Engineer: The target is a DUF7710 domain-containing protein from Desulfovibrio cuneatus.

Target sequence: MIHSNEIIFVWVFTAPGGQFPGGVFHSKTAAEVWIKKYNLTGTLTKYPVNIGAFDFAVEKGWYKPKEGKYSSDFIAKFSCASMEHYHFEDGDYS

Starting binder sequence: SNLTDEELEEVLEAIADEVKADVRKQYGGYLDLLELDQVAYFFEKKLFSKYGIHVSAFNPVVQRVAQKALEELLN

The predicted pose of the binder on its target:
Amino acid sequence: MIHSNEIIFVWVFTAPGGQFPGGVFHSKTAAEVWIKKYNLTGTLTKYPVNIGAFDFAVEKGWYKPKEGKYSSDFIAKFSCASMEHYHFEDGDYS
Amino acid sequence: SNLTDEELEEVLEAIADEVKADVRKQYGGYLDLLELDQVAYFFEKKLFSKYGIHVSAFNPVVQRVAQKALEELLN
Repeated sequence: MIHSNEIIFVWVFTAPGGQFPGGVFHSKTAAEVWIKKYNLTGTLTKYPVNIGAFDFAVEKGWYKPKEGKYSSDFIAKFSCASMEHYHFEDGDYS
Repeated sequence: SNLTDEELEEVLEAIADEVKADVRKQYGGYLDLLELDQVAYFFEKKLFSKYGIHVSAFNPVVQRVAQKALEELLN
């Protein structure tokens, strides 16, 4: 039987001003139910499992590598708009 | 509920100084590594957090204003 290198994704919820995610979900629907339950405001972002956001953006062509070495801080703080995400206000899509 | 392009540009320019400050705070030592879409994402996030406005970083008006902001950051 042939291997599959399928990427697994999770959905991560962060609130404005929050240092840490408020929840991680296997499905968008599970996250939506929880967001609605508490009328939450924030952003739900799709993340690959076992792949850092910087590495994923490079692989997808969303970030073009530049000459030189990247600081560990740049990689650790990396974000880009191409990571699939949705905004919520008071439990509803914004 | 939908902003015209002119209204959107006015709002984006009104927040541009705050966005540039946020970018410097997060990426200040390596601004030359940034791409347009990263700066545009800061505008999208600020519009959402400050006004509850959802406008994609890929919107052409956002891209144009973000390009100007990126150039100013690199000055």

Analyst: Every structure and binding outcome here is a computed prediction rather than a measurement.

Engineer: Do Gln26Asn, Glu35Gln and Phe58His together weaken or strengthen the binder's grip?

Analyst: They are predicted to strengthen it. Loop residue His58 hydrogen-bonds to target Ser82, which phenylalanine only leaned against. Gln35 stays beside target Tyr63 and Lys64 but gives up the salt bridge to Lys66, and Asn26 loses its packing against target Lys77. Binder Asp32 and Asp37 gain backbone hydrogen bonds. No single edit can take the credit, and all three enter the current lead.

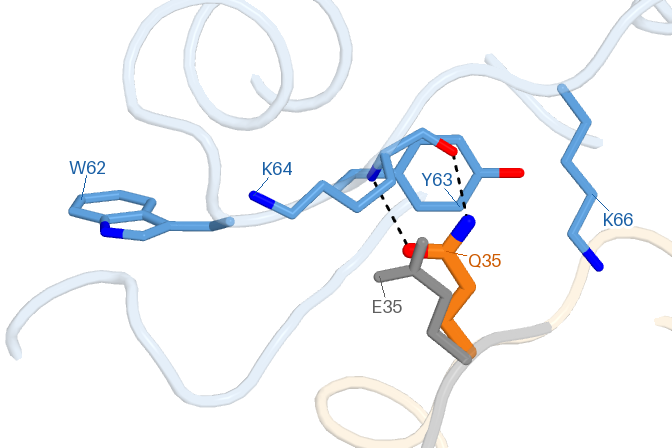
Glu35Gln near target Tyr63, Lys64 and Lys66, with the old side chain gray, the new one orange and target residues blue. In every panel, a dashed line is a polar contact in that particular model; the text counts only contacts that most of the models share.

Engineer: Would you expect Phe48His to destabilise the complex?

Analyst: No, stability likely stays about the same. In the second helix, histidine keeps the contact with target His87 and trades one with Gly42 for a hydrogen bond to Ser94, apparently an even exchange. Phe48 stays.

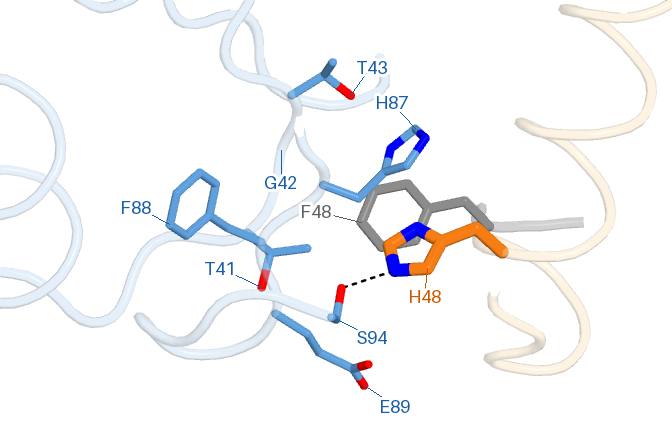
Phe48His near target Gly42, His87 and Ser94.

Engineer: Are Leu34Ala, Glu44Arg and Ala57Ile worth making?

Analyst: Probably not; predicted binding falls sharply, with no reliable placement of the binder. Leu34 and Ala57 only graze the target, whereas Glu44 hydrogen-bonds to its His85 and His87. Arginine reverses the charge and cannot accept those bonds, making it a plausible but unproven culprit.

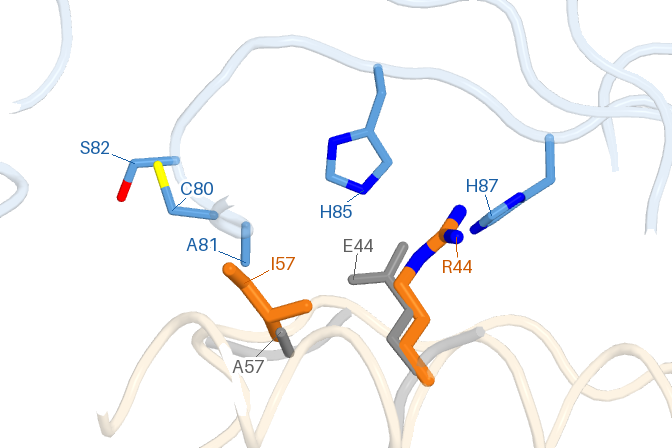
Glu44Arg and Ala57Ile overlaid on the earlier pose, near target Ala81, His85 and His87.

Engineer: Would Tyr41Gln help the binder engage the target?

Analyst: Yes, it is expected to help. In the second helix, tyrosine lies against target Ser79, Cys80, Ala81 and His85. Glutamine lets go of His85 but adds hydrogen bonds to Ser79 and the Cys80 backbone. A flexible amide seems to suit this loop's polar groups better than a ring, and Gln41 joins the current lead.

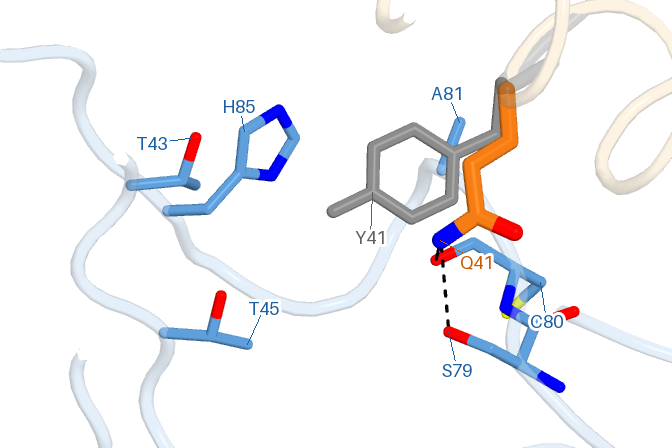
Tyr41Gln near target Ser79, Cys80, Ala81 and His85.

Engineer: Tell me what Asn26Trp does to affinity.

Analyst: It lowers predicted affinity greatly, and no trustworthy complex emerges. Asn26, in the first helix, bonds through its backbone to target Lys77. Tryptophan could do that too, so the contacts don't explain the drop. The edit is set aside.

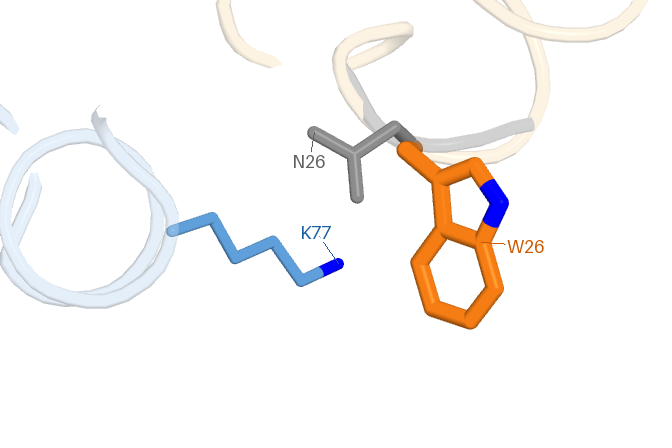
Asn26Trp overlaid on the earlier pose, beside target Lys77.

Engineer: What happens to affinity with Leu33Glu?

Analyst: Predicted affinity holds roughly steady. Both loop residues bond through their backbone to target Tyr63 and rest against Tyr70 and Phe74, so glutamate's carbon stem may stand in for leucine. The current lead is unchanged.

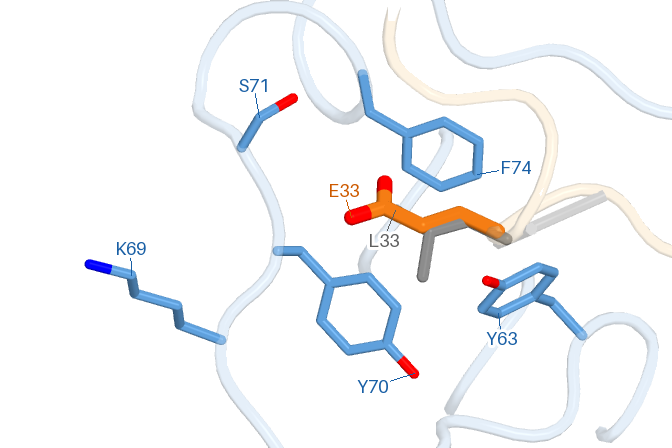
Leu33Glu near target Tyr63, Tyr70 and Phe74.

Engineer: Do Leu33Gln, Gln35Asp and Asp37Tyr loosen or tighten the grip?

Analyst: They are predicted to loosen it severely, leaving the binding mode uncertain. Asp37, in the second helix, hydrogen-bonds to target Ala81 and Ser82, where a bulky tyrosine may not fit. Aspartate at 35 also shortens the side chain facing target Tyr63 and Lys64. The blame can't be divided, and none is kept.

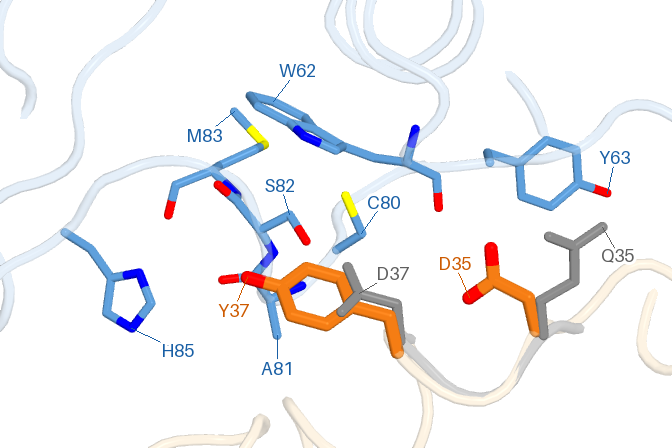
Asp37Tyr and Gln35Asp overlaid on the earlier pose, near target Tyr63, Ala81 and Ser82.

Engineer: Would Asn26Trp, Leu31Ala and Leu33Glu together destabilise the complex?

Analyst: No, the complex is likely stabilised. Trp26 now lies against target Lys77 and adds a hydrogen bond to its backbone. Glu33 keeps leucine's contacts, and position 31 has no lasting ones before or after. Since Trp26 alone fared badly and Glu33 alone was neutral, the gain seems to depend on the combination. Perhaps the smaller Ala31 lets the loop settle differently. All three enter the current lead.

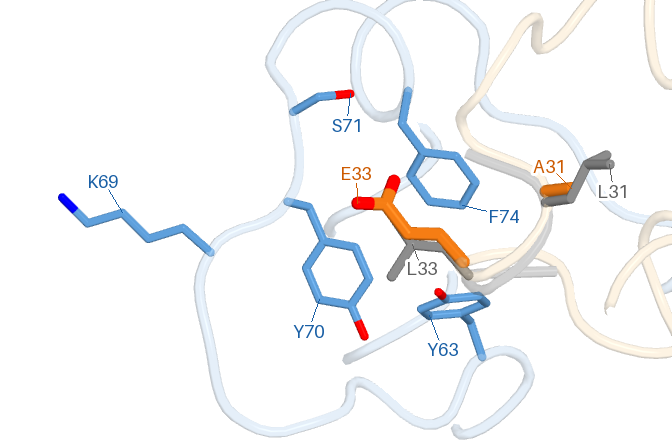
Leu33Glu and Leu31Ala, with target Tyr63, Tyr70 and Phe74.

Engineer: Is Leu74Gln in the binder worth trying?

Analyst: Probably, yes; a gain in binding is predicted. Neither residue, in the third helix, makes steady contact with the target. Binder Tyr30 gains a hydrogen bond to target Asp73, but the contacts don't show how the edit brings that about. Gln74 is carried forward.

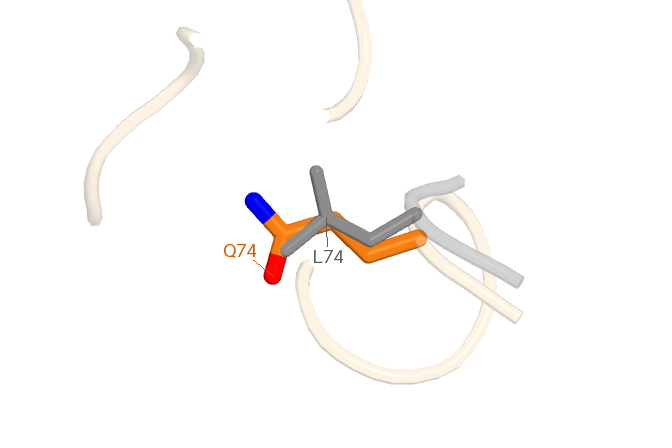
Leu74Gln, with no target residue close enough to draw.

Engineer: Would Tyr30Leu, Glu33Asp and Glu44Ala help engagement?

Analyst: No, they are expected to hinder it greatly. Leu30 still touches target Asp73 and Phe74 but cannot make tyrosine's hydrogen bonds to Ser71 and Asp73. Ala44 loses both target histidines, His85 and His87. Asp33 gains a salt bridge to target Lys66, which apparently cannot offset losses at two separate patches.

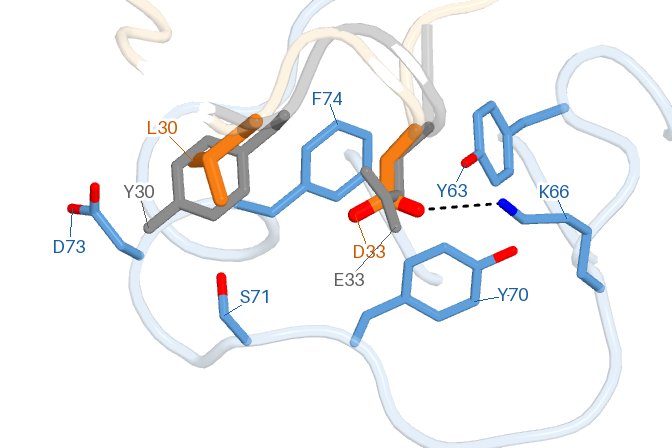
Glu33Asp and Tyr30Leu near target Lys66, Ser71, Asp73 and Phe74.

Engineer: What does Gln35Ile do to affinity?

Analyst: It lowers predicted affinity steeply, and the binder has no dependable position. Gln35 reaches from its loop to lie against target Tyr63 and hydrogen-bond to the Lys64 backbone. Branched, nonpolar isoleucine probably cannot do both, so Gln35 stays.

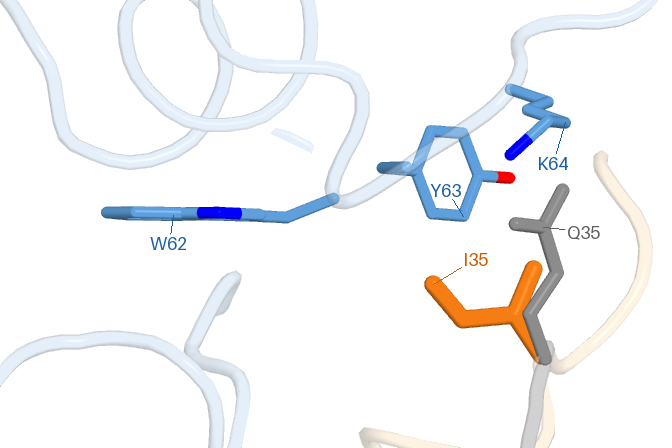
Gln35Ile overlaid on the earlier pose, near target Trp62, Tyr63 and Lys64.

Engineer: What happens when Trp26Tyr, Glu33Leu and Gln41Tyr are introduced?

Analyst: Predicted affinity falls. Tyr26 and Leu33 preserve their predecessors' contacts. Tyr41 regains target His85 but loses the hydrogen bonds to Ser79 and Cys80, and binder Tyr30 loses its own. This fits the earlier preference for Gln41, though the other edits may contribute.

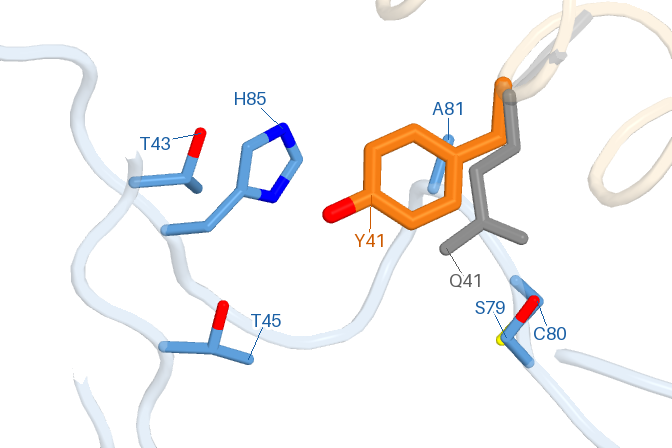
Gln41Tyr near target Ser79, Cys80, Ala81 and His85.

Engineer: Does Tyr27Ile weaken or strengthen the grip?

Analyst: It is predicted to weaken it greatly. From the first helix, Tyr27 rests against target Phe74 and Lys77 and hydrogen-bonds to the backbone of Lys77 and Ser79. Isoleucine keeps only Phe74, and neighbouring binder Tyr30 loses its hydrogen bonds too. The ring and hydroxyl seem to anchor this whole patch, so Tyr27 stays.

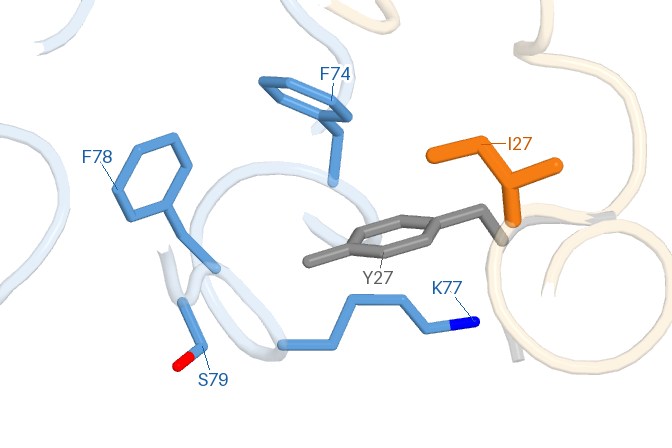
Tyr27Ile near target Phe74, Lys77 and Ser79.

Engineer: Would Tyr27Phe, Tyr30His and Glu33Ile destabilise the complex?

Analyst: Yes, it is likely destabilised. Phe27 retains the ring contacts but lacks the hydroxyl that bonds to the target backbone. His30 still hydrogen-bonds to target Ser71 and Asp73, though with less packing, and Ile33 matches glutamate's contacts. The milder drop than with Ile27 suggests the ring has value of its own, but this variant doesn't isolate it.

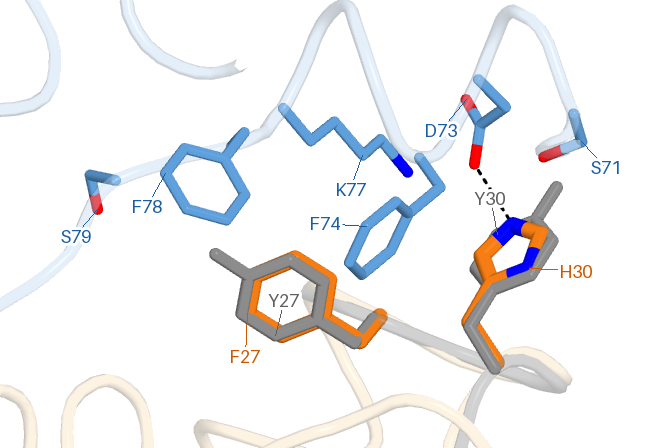
Tyr30His and Tyr27Phe near target Ser71, Asp73, Phe74, Lys77 and Ser79.

Engineer: Is Gln35Gly worth making?

Analyst: Probably not; a large fall in binding is predicted. Glycine only brushes target Tyr63 and loses the bond to the Lys64 backbone. Taken with isoleucine, this suggests the position needs both reach and a polar tip.

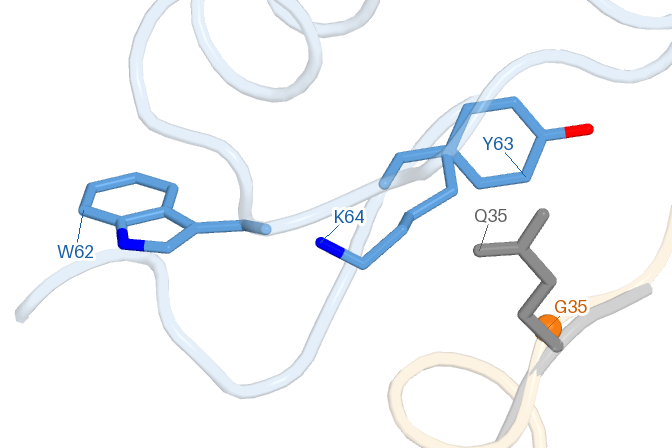
Gln35Gly near target Trp62, Tyr63 and Lys64.

Engineer: Would Tyr27Phe, Tyr30His and Gln41Phe help engagement?

Analyst: No, they are expected to hinder it badly. Phe27 again lacks tyrosine's hydrogen bonds, and His30 bonds only to target Ser71. Phe41 covers target Ser79 through Ala81 and His85 without hydrogen-bonding, while binder Asp37 loses some of its bonds. The rings stay in contact, so the missing polar links are the likelier cost.

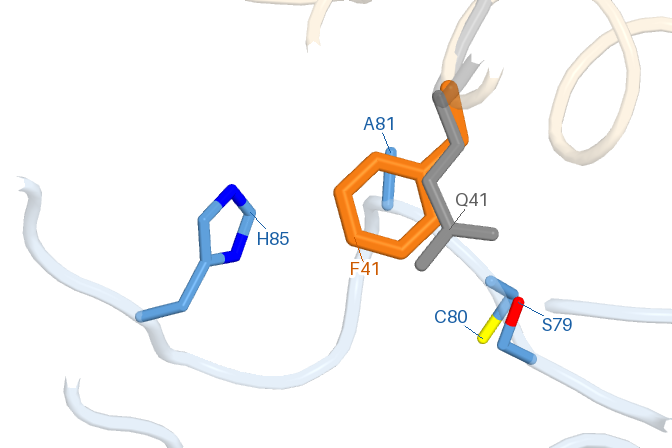
Gln41Phe near target Ser79, Cys80, Ala81 and His85.

Engineer: Tell me what Tyr30Phe, Gln41Tyr and Phe48Tyr do to affinity.

Analyst: They lower predicted affinity considerably. Phe30 and Tyr41 keep their packing but forfeit their hydrogen bonds. Tyr48 bonds to the backbone of target Phe88 and stays against His87, yet leaves Pro16, Thr41 and Gly42. Binder His54 also loses bonds to target Glu89 and Ser94. Any of the edits could contribute.

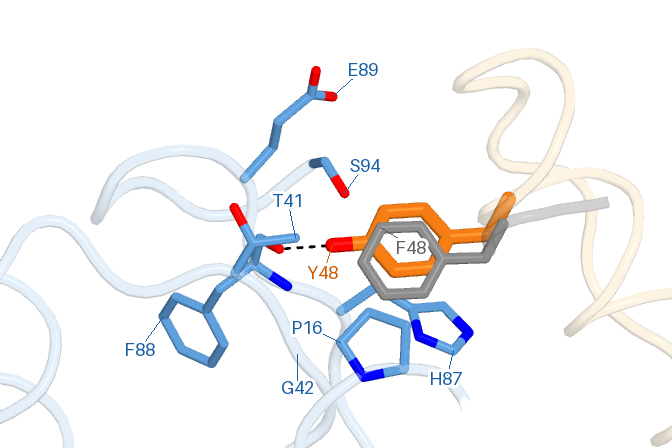
Phe48Tyr near target Pro16, Thr41, Gly42, His87 and Phe88.

Engineer: What happens with Trp26Phe, Glu44Gln and Phe48Tyr?

Analyst: Predicted affinity falls sharply. Phe26 lacks tryptophan's ring NH and loses the hydrogen bond to the backbone of target Lys77. Uncharged Gln44 bonds to target His85 but no longer to His87. Tyr48 again reaches target Phe88 while leaving Pro16 and Thr41. Even similar side chains seem costly together, and none is kept.

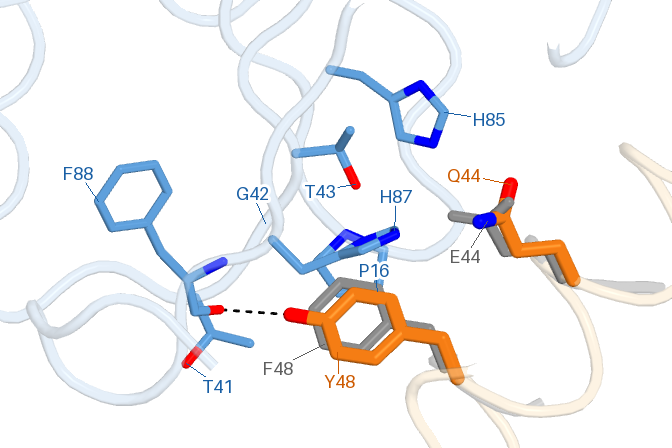
Phe48Tyr and Glu44Gln near target Pro16, Thr41, His85, His87 and Phe88.

Engineer: Which design comes out best?

Analyst: The current lead, carrying Gln26Trp, Leu31Ala, Leu33Glu, Glu35Gln, Tyr41Gln, Phe58His and Leu74Gln. It is predicted to bind far better than the starting design, with a confidently modelled interface.

Its sequence is: SNLTDEELEEVLEAIADEVKADVRKWYGGYADELQLDQVAQFFEKKLFSKYGIHVSAHNPVVQRVAQKALEELQN

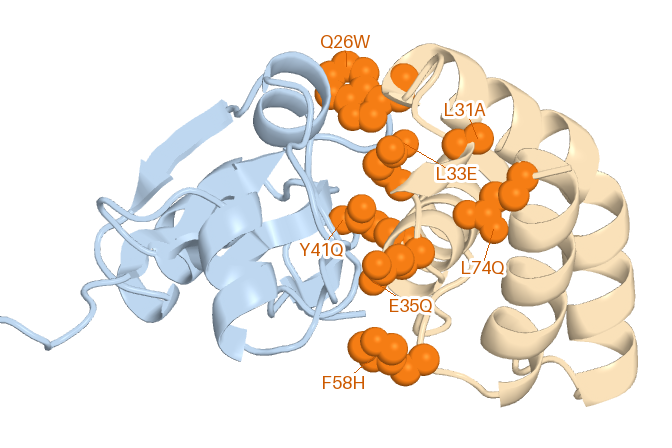
The whole final complex, with the target pale blue, the binder pale orange and side chains that differ from the start as orange spheres.

Engineer: What does this target want from a binder?

Analyst: The predictions favor side chains that both fit closely and hydrogen-bond, often to the backbone of the target's loops. Single edits give the clearest support. Binder position 27 favors tyrosine, against target Phe74, Lys77 and Ser79. Position 35 favors a long polar side chain toward Tyr63 and Lys64, and position 41 favors glutamine along Ser79 to Ala81.

Combined edits suggest keeping binder Tyr30 for target Ser71 and Asp73, Asp37 for Ala81 and Ser82, Glu44 for His85 and His87, and His58 for Ser82. Binder Phe48 suits the patch around target Gly42 and His87, though histidine did about as well. Position 33 accepts leucine or glutamate. Trp26 is favored only alongside Ala31 and Glu33, and Gln74 helps for reasons the contacts leave unclear.

The predictions argue against isoleucine at 27, isoleucine or glycine at 35 and aromatic rings at 41. More tentatively, they disfavor bulk at 37, tyrosine at 48, and losing the hydroxyl at 30 or the negative charge at 44.